Interviewer: The target is a class IV adenylate cyclase from Methanosarcinales: MIEVEVKACVENVKRFKDLLGRFGAKFSHAEEHVDVYYNNPDLRDFRVSDEALRLRRVNNLVLLTYKGKKIDSISKSRLEIECAISSFEEMDAILKSLGFLPVGEVVKHRHIYLIEELTICVDEVRNLGSFVEVELASSDESGVENGVRRAIGLLEQLGLSKDDLIRRSYLEMMLGGRS

The starting nanobody, numbered sequentially along its chain, is: QVQLVESGGGLVQPGGSLRLSCAASGSVTILYNVGWYRQAPGKQRELVAHINLPGVKDYADSVKGRFTISRDNAKNTVYLQMNSLKPEDTAVYYCNENRNRNRNPRLLGPSPYSSWGQGTQVTVSS

This is the structural model for those sequences.
């Protein structure tokens, strides 16, 4: 699955949520995320290849996610492969046994809103601040450009611009890396 | 690819109950985001109830308080308990599974991450 995604900073979360409601986006639910990211530089250094491997606790669920390199120069759109896992501790042990090392932890509170095929995530990220991500799925790379244009169009209607876009992941921001 | 099998449909009198089941076949791990949809003759398919992977439930207004969606990950099955059935509930009921965790369940257009079951008939008739 290719996830089309754009991200921007949000200065006033309360005002932004009010705008979403007036714009017609419906609140879906909230999630608490505890994400551990892994790398194995001896195999393939994800900082170089622009990949990610994440083990996430989300509410009562554990998810393992692989993210491929960014597809374009504007957005955070990537191939994503995700699987539900029964045990965080056992999967962590498996990854470590395979030579993967934890390289960072991201903790956030996420409020999810829906409008048509767009998903709007309003994030409060521990030690980083507040952000919005606008997401949709595409079957292939050919749909990514149109999807990015739609996601940016939504942000512009909400008072943000494409100059406000952030290509860096939360992990990259925490580690001082580049997007 | 997920292959879905619905069961539990049938003929029931008004006020009766039915329990629909949606199960995955093959070597699939667990069902992700599952919705029950229905289509009456001459009408468009519509959302009845949806449960996402985290367990958040969503219901059509017409069934709130009467229908309950639930999941049993050990059996890799999603259920729709239908109580206080009305003639207006008569339709073919379809199970859908979608791997896009955040997709709006009320959107029924083509999705590359979506799988549909064959449907099961529910008939509520006196």
């Amino acid at each position: 699955m290719i996830e089309v995604e754009v991200k921007a900073c949000v200065e006033n979360v309360k005002r932004f949520k009010d705008l979403l409601g007036r714009f017609g986006a419906k609140f879906s639910h909230a999630e608490e995320h505890v994400d551990v990211y892994y790398n194995n530089p001896d195999l393939r250094d994800f900082r170089v290849s622009d990949e990610a491997l994440r083990l996430r606790r989300v509410n009562n669920l554990v998810l393992l996610t692989y993210k491929g390199k960014k597809i374009d120069s504007i957005s955070k759109s990537r191939l994503e492969i995700e699987c539900a896992i029964s045990s965080f501790e056992e999967m962590d042990a498996i990854l470590k046994s395979l030579g993967f090392l934890p390289v960072g932890e991201v903790v956030k509170h996420r409020h999810i809103y829906l409008i048509e095929e767009l998903t709007i995530c309003v994030d409060e990220v521990r030690n980083l601040g507040s952000f919005v991500e606008v997401e949709l799925a595409s079957s292939d790379e050919s749909g990514v450009e149109n999807g990015v244009r739609r996601a940016i169009g939504l942000l512009e209607q909400l008072g943000l611009s494409k100059d406000d876009l952030i290509r860096r992941s939360y992990l990259e921001m925490m580690l001082g890396g580049r997007s | 690819q997920v292959q879905l099998v619905e069961s539990g449909g049938g003929l029931v009198q008004p006020g009766g109950s039915l329990r629909l089941s949606c199960a995955a076949s093959g070597s699939v791990t667990i069902l992700y985001n599952v919705g029950w949809y229905r289509q009456a003759p001459g009408k468009q398919r519509e959302l009845v109830a949806h449960i996402n992977l985290p367990g958040v439930k969503d219901y059509a207004d017409s069934v709130k308080g009467r229908f309950t969606i639930s999941r049993d990950n050990a059996k890799n099955t999603v259920y729709l308990q239908m109580n206080s059935l009305k003639p207006e509930d008569t339709a073919v009921y379809y199970c859908n599974e979608n791997r896009n965790r955040n997709r709006n369940p009320r959107l029924l257009g083509p999705s590359p991450y979506s799988s549909w079951g064959q449907g099961t008939q529910v008939t509520v008739s006196s």

Designer: Every structure and binding effect discussed here is predicted by computation, not measured.

Interviewer: Which direction does predicted affinity move with P54->Y + R101->N in the binder?

Designer: Sharply upward, so this candidate becomes the reference. In CDR2, proline lies against the target's L61, while tyrosine's broad ring also covers E31 and V58. In CDR3, R101 gives up salt bridges to the target's E31 and E82, leaving an asparagine that only grazes E82. The binder shifts, and its R103 takes over the pairing with E31. Wider coverage at 54 plausibly helps, but the changes come together and neither can claim the gain.

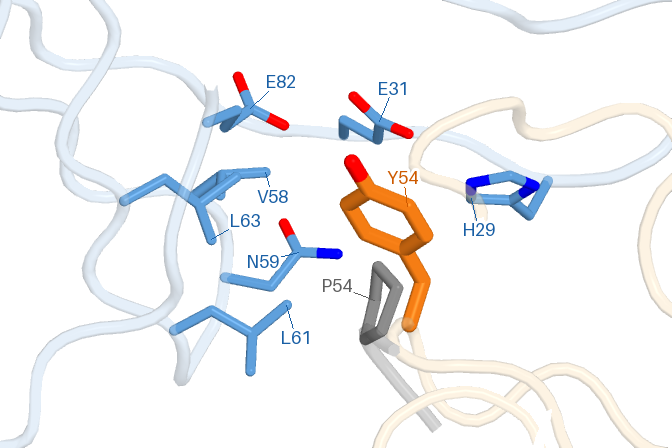
P54->Y near the target's E31, V58 and L61, with the old side chain gray, the new one orange and target residues blue. These views use one predicted model apiece and draw its polar contacts as dashes; only those that persist from model to model count as bonds in the text.

Interviewer: In the model, does N102->D + R106->W tighten or loosen the complex?

Designer: It loosens it greatly, with no reliable placement for the binder. In the reference's CDR3, N102 lightly brushes the target's T119, L136 and A137, and R106 rests on E116. Adding a negative charge and removing a positive one may suit this acidic surface poorly.

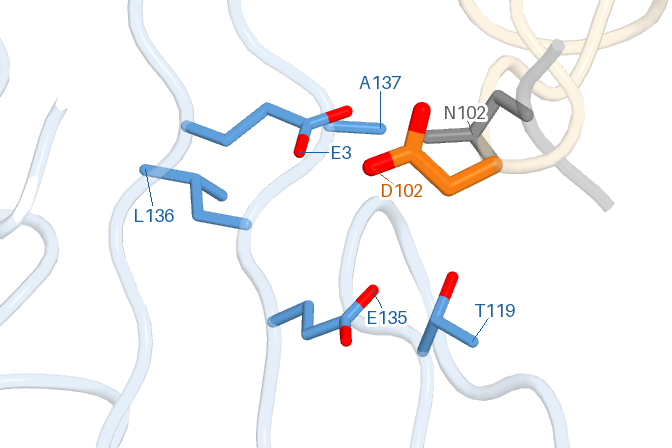
N102->D near the target's T119, E135, L136 and A137.

Interviewer: Is I30->V + Y54->N predicted to hold on as well as the reference?

Designer: No, far less well, and its position becomes uncertain. I30 in CDR1 leans on the target's A84, and Y54 spans E31, V58 and L61. Both replacements are smaller, so I suspect too much packing surface is lost.

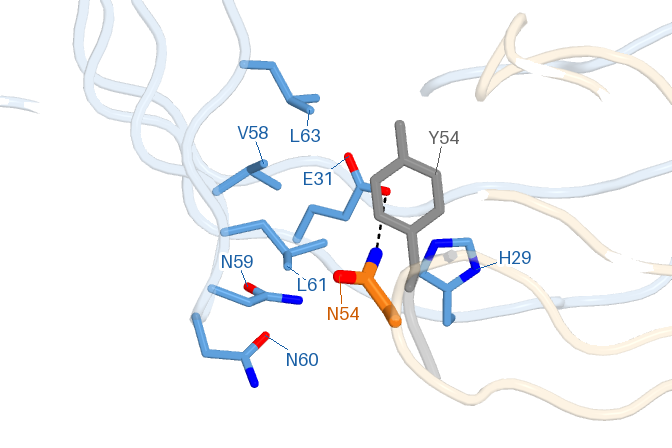
Y54->N near the target's E31, V58 and L61.

Interviewer: Is predicted binding better, worse or the same with N101->S + L107->P?

Designer: Worse. Serine hydrogen-bonds to the target's E3 and E80, where asparagine only skims E82. Further along CDR3, though, proline loses leucine's faint touch on A137, and the binder's Y32 stops packing against A84. Proline may constrain the loop awkwardly; the new hydrogen bonds are not enough to carry this pair.

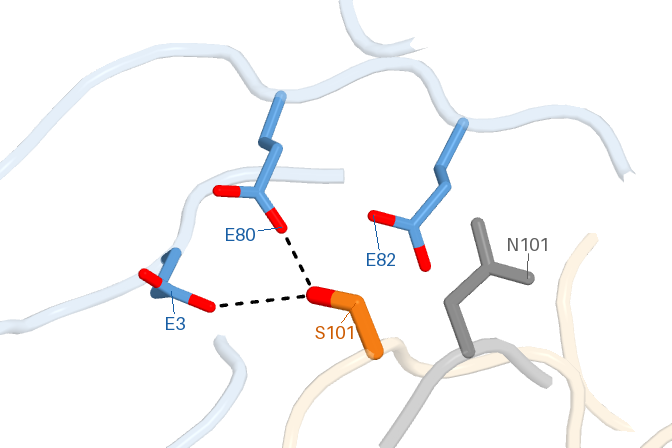
N101->S near the target's E3, E80 and E82.

Interviewer: Going by the prediction, would you keep L53->I + N101->R or drop it?

Designer: Drop it; modelled binding suffers badly. Isoleucine keeps leucine's CDR2 contact with the target's L61. Arginine lies against E82 but forms no salt bridge, so its charge may go unrewarded. The binder's N104 also loses its packing and backbone hydrogen bond at the target's E117. I cannot separate the two changes' effects.

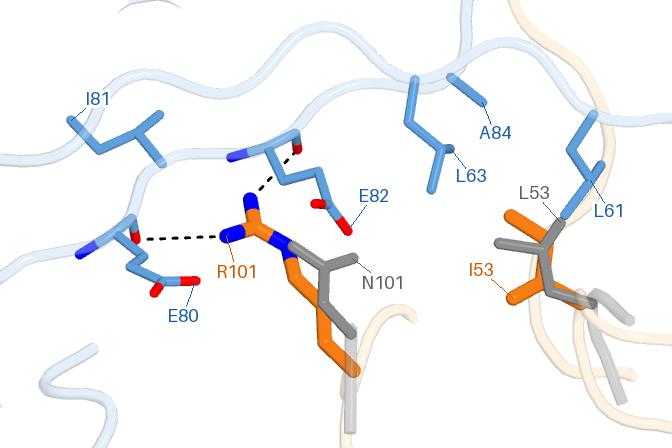
L53->I + N101->R near the target's L61, L63 and E82.

Interviewer: Consider I30->G + Y54->L. Does it raise, lower or preserve predicted binding?

Designer: It lowers it. Glycine has no side chain to maintain I30's contact with the target's A84. Leucine still reaches E31, V58 and L61, as tyrosine does, but the binder moves and its R103 loses the salt bridge to E31. Reaching the same patch from 54 does not ensure the same overall fit.

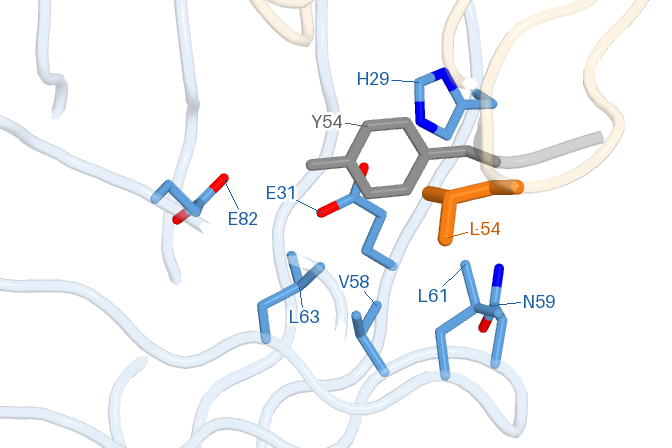
Y54->L near the target's E31, V58 and L61.

Interviewer: Where does computed affinity go with Y32->I + L53->M?

Designer: Steeply downward, and the model cannot settle on an arrangement. Y32 in CDR1 packs against the target's A84 and hydrogen-bonds to its backbone, which isoleucine's side chain cannot do. Methionine also puts a more flexible chain where L53 meets L61. Either could be responsible.

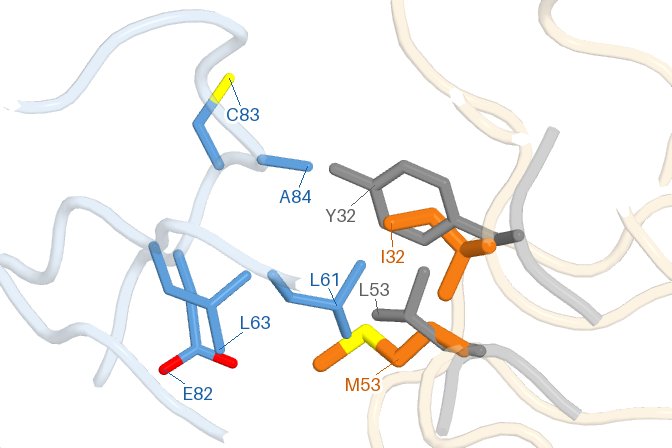
Y32->I + L53->M near the target's L61, E82 and A84.

Interviewer: Does N102->L + N104->H make the modelled complex tighter or looser?

Designer: Much looser, again without a dependable pose. N104 in CDR3 sits against the target's L114 and E117 and hydrogen-bonds to the backbone of E116 and E117. A histidine ring may not reproduce that geometry, while leucine removes the polar amide at 102, near the target's T119.

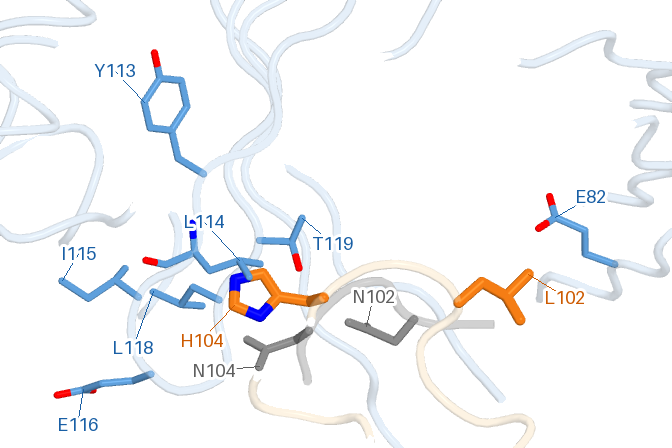
N102->L + N104->H laid onto the reference's pose, near the target's L114, E116 and T119.

Interviewer: Is N100->F + N101->R expected to grip the target as well as the reference does?

Designer: Yes, and even better, so it becomes the reference. N100 has no stable partner, whereas phenylalanine fits against the target's M1, E3, E135, L136 and A137. Arginine goes beyond asparagine's glancing contact to form salt bridges with E3, E80 and E82, despite the positive R54 and R56 nearby. The binder repositions: its N102 gains hydrogen bonds to E31 and T119, while its Y32 leaves A84.

Arginine at 101 forms no salt bridge alongside I53, so my inference is that its value depends on context, with F100 perhaps seating the loop where the acidic residues are within reach.

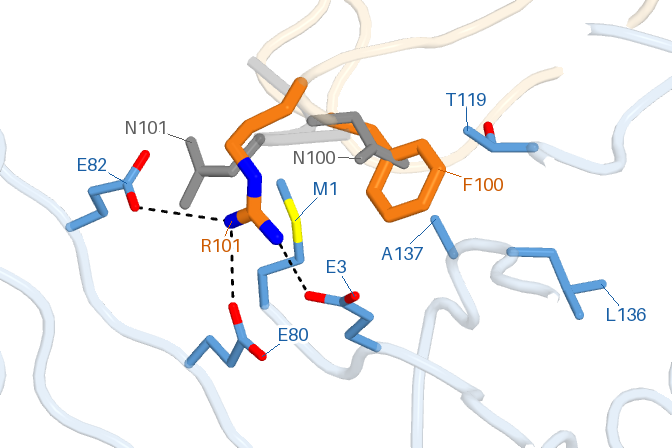
N100->F + N101->R, with the old binder laid onto the new pose, near the target's M1, E3, E80, E82 and A137.

Interviewer: Is V56->S + N102->F a better, worse or equal binder in the prediction?

Designer: Far worse, with no trustworthy pose. V56 in CDR2 rests on the target's H29, and serine offers less nonpolar surface. N102 hydrogen-bonds to E31, packs against I112 and bonds to T119 through the backbone. Phenylalanine may crowd that spot, and its ring cannot replace the amide's hydrogen bonding.

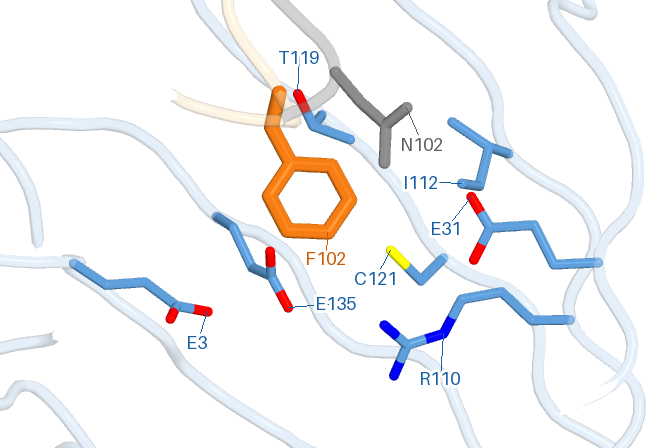
N102->F near the target's E31, I112 and T119.

Interviewer: Would you keep or drop T29->S?

Designer: Keep it; predicted binding improves, and this is now the reference. In CDR1, threonine only brushes the target's C83 and A84, but serine hydrogen-bonds to the backbone of A84. Shedding the methyl group probably lets the hydroxyl approach at a better angle. This change comes alone, so the gain belongs to it.

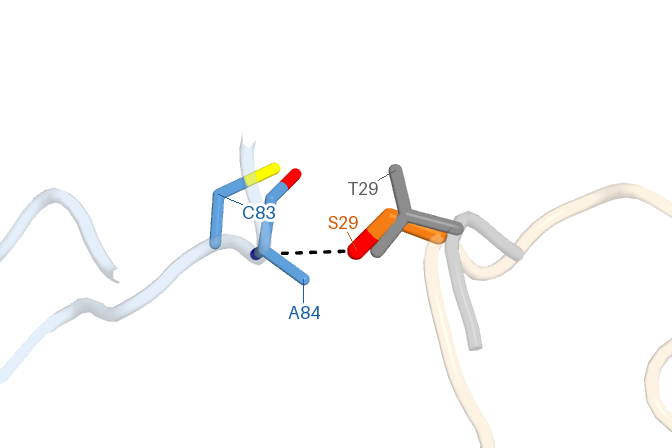
T29->S near the target's C83 and A84.

Interviewer: Take F100->R + Y113->R. Is computed binding raised, lowered or preserved?

Designer: Lowered a great deal. Both CDR3 rings pack against the target's M1 and A137, and Y113 also hydrogen-bonds to the backbone of I2 and S138. Neither arginine finds a lasting contact. The binder shifts, and its S29 loses the bond to A84. Despite the glutamates nearby, this patch seems to favor flat rings over positive charge.

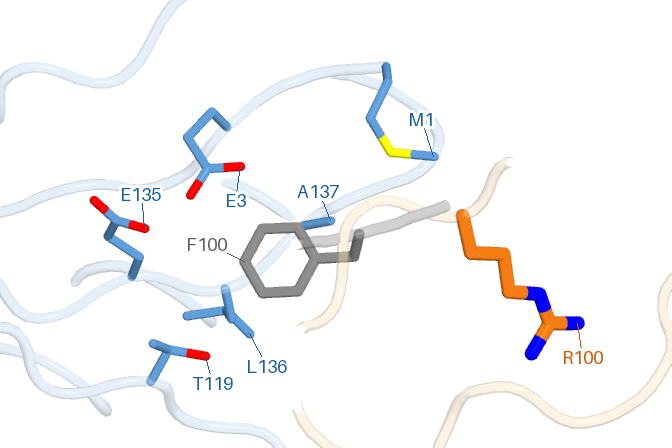
F100->R near the target's M1, E3, E135 and A137.

Interviewer: Which way does Y54->F + N104->K move the predicted affinity?

Designer: Far downward. Phenylalanine keeps tyrosine's packing on the target's H29, E31, V58 and L61, and adds N59. Lysine, however, loses N104's contact with L114 and its hydrogen bond to the E116 backbone, and the binder's R101 loses its salt bridge to E82. That points toward 104, though tyrosine's missing hydroxyl could also matter.

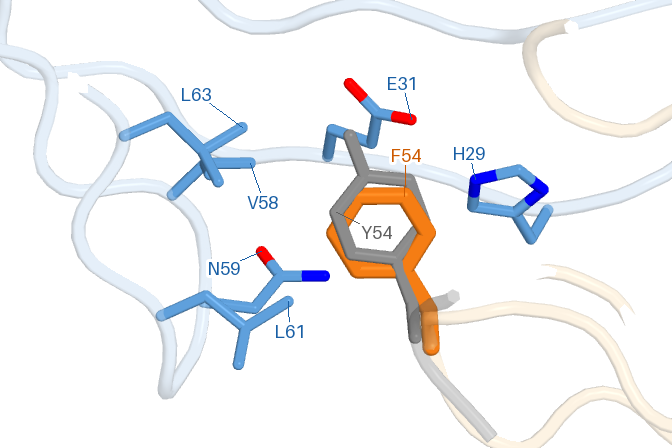
Y54->F near the target's H29, E31, V58, N59 and L61.

Interviewer: Does Y54->T + L107->R tighten or loosen the computed complex?

Designer: It loosens it. Arginine keeps leucine's contact with the target's E117 and adds a salt bridge to E116, though it also approaches the positive R150. Threonine only skims the patch that tyrosine covers, and the binder's N102 loses its hydrogen bonds to H29 and E31. Those losses apparently outweigh the new charge pair.

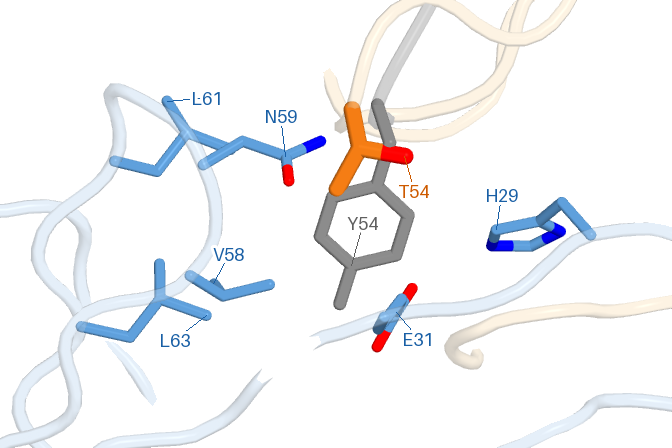
Y54->T near the target's H29, E31, V58 and L61.

Interviewer: With F100->M, does the modelled binder hold on as well as before?

Designer: No, much less well. Of the target surface that phenylalanine covers, methionine retains only A137. The binder's N102 also lets go of H29 and E31, and its N104 leaves L114. This single change suggests that being hydrophobic is not enough here: the broad, rigid ring seems to support the rest of the loop.

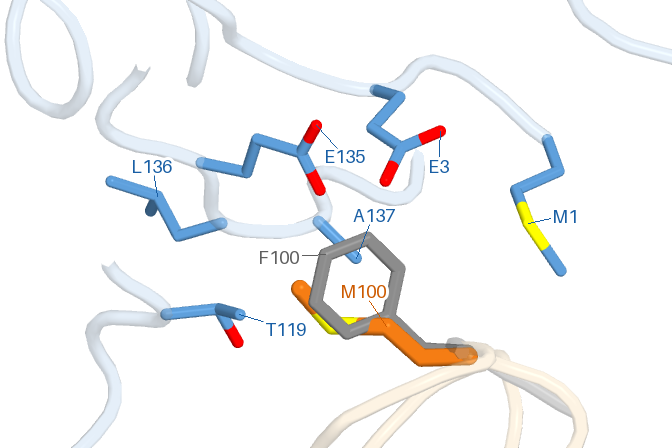
F100->M near the target's M1, E3, E135, L136 and A137.

Interviewer: Is N52->L predicted to be better than, worse than or the same as the reference?

Designer: Much worse. N52 in CDR2 makes only glancing contact with the target's S28 and H29. Leucine packs against H29, but the binder's Y54 loses that residue, and its N102 loses the hydrogen bonds to H29 and E31. The new contact seems to come at the expense of more useful ones.

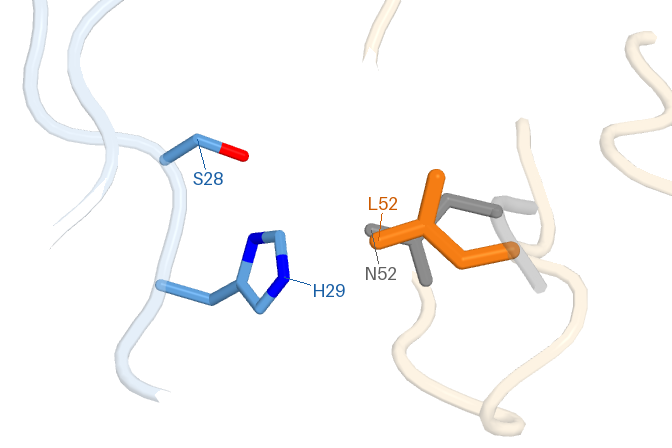
N52->L near the target's S28 and H29.

Interviewer: And N52->H: keep it or drop it?

Designer: Drop it; predicted binding falls sharply. Histidine makes no consistent target contact, yet the binder's Y54 and N102 suffer the same losses as with leucine. Since a polar ring and a nonpolar chain both do this, I infer that the compact asparagine helps its neighbors sit properly around the target's H29.

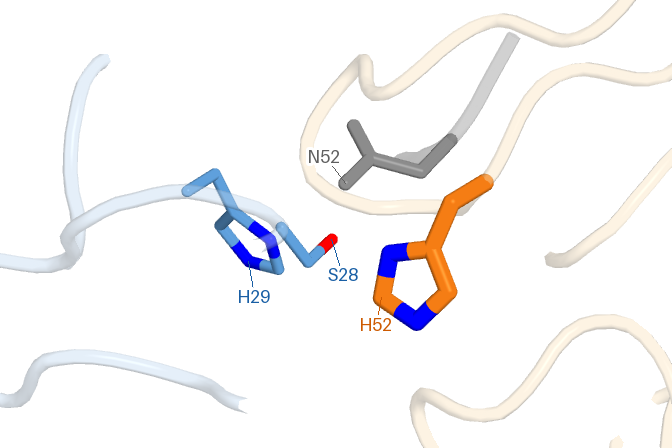
N52->H near the target's S28 and H29.

Interviewer: Does Y54->P + Y113->N raise, lower or preserve expected binding?

Designer: It lowers it greatly. Proline keeps only the target's L61 from tyrosine's broad patch. Asparagine just grazes M1, giving up Y113's packing and its hydrogen bonds to the I2 and S138 backbone. The binder's S29 also loses its bond to A84. Removing both rings probably weakens two separate anchors.

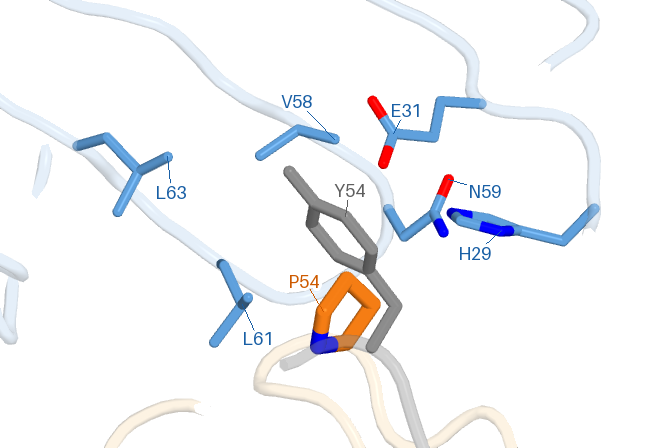
Y54->P near the target's H29, E31, V58 and L61.

Interviewer: Which design comes out best overall?

Designer: The one carrying T29->S + P54->Y + N100->F, with position 101 back at its original arginine. It is predicted to bind far better than the start, and its interface is modelled with confidence.

Its sequence is: QVQLVESGGGLVQPGGSLRLSCAASGSVSILYNVGWYRQAPGKQRELVAHINLYGVKDYADSVKGRFTISRDNAKNTVYLQMNSLKPEDTAVYYCNENRFRNRNPRLLGPSPYSSWGQGTQVTVSS

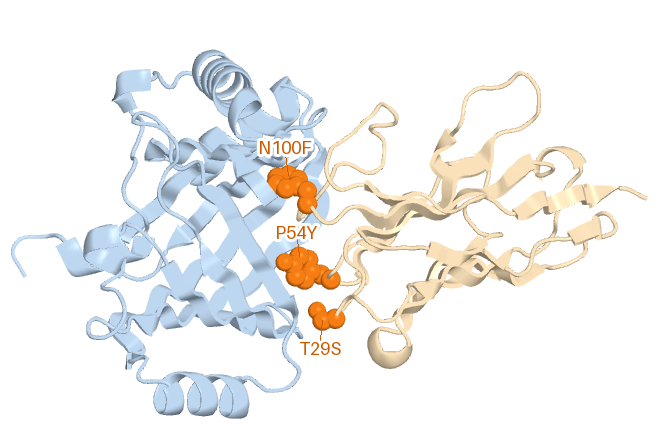
The whole final complex, with the target pale blue, the binder pale orange and side chains that differ from the start as orange spheres.

Interviewer: What does this target want from a binder?

Designer: The predictions favor aromatic rings on two patches: binder Y54 over the target's H29, E31, V58 and L61, and binder F100 and Y113 around its M1 and A137. Alongside F100, they favor arginine at 101, reaching the target's E3, E80 and E82.

Elsewhere they favor small polar side chains: serine at 29 for the target's A84 backbone, asparagine at 52 beside H29, asparagine at 102 for H29 and E31, and asparagine at 104 for the E116 backbone. The binder's I30, L53 and V56 add nonpolar packing, and its Y32 hydrogen-bonds to the target's E82. The evidence is cleanest at 29, 52 and 100, where changes stand alone.

The predictions argue against replacing the rings with smaller or more flexible side chains, putting bulkier ones in place of those asparagines, or adding positive charge simply because the target is acidic.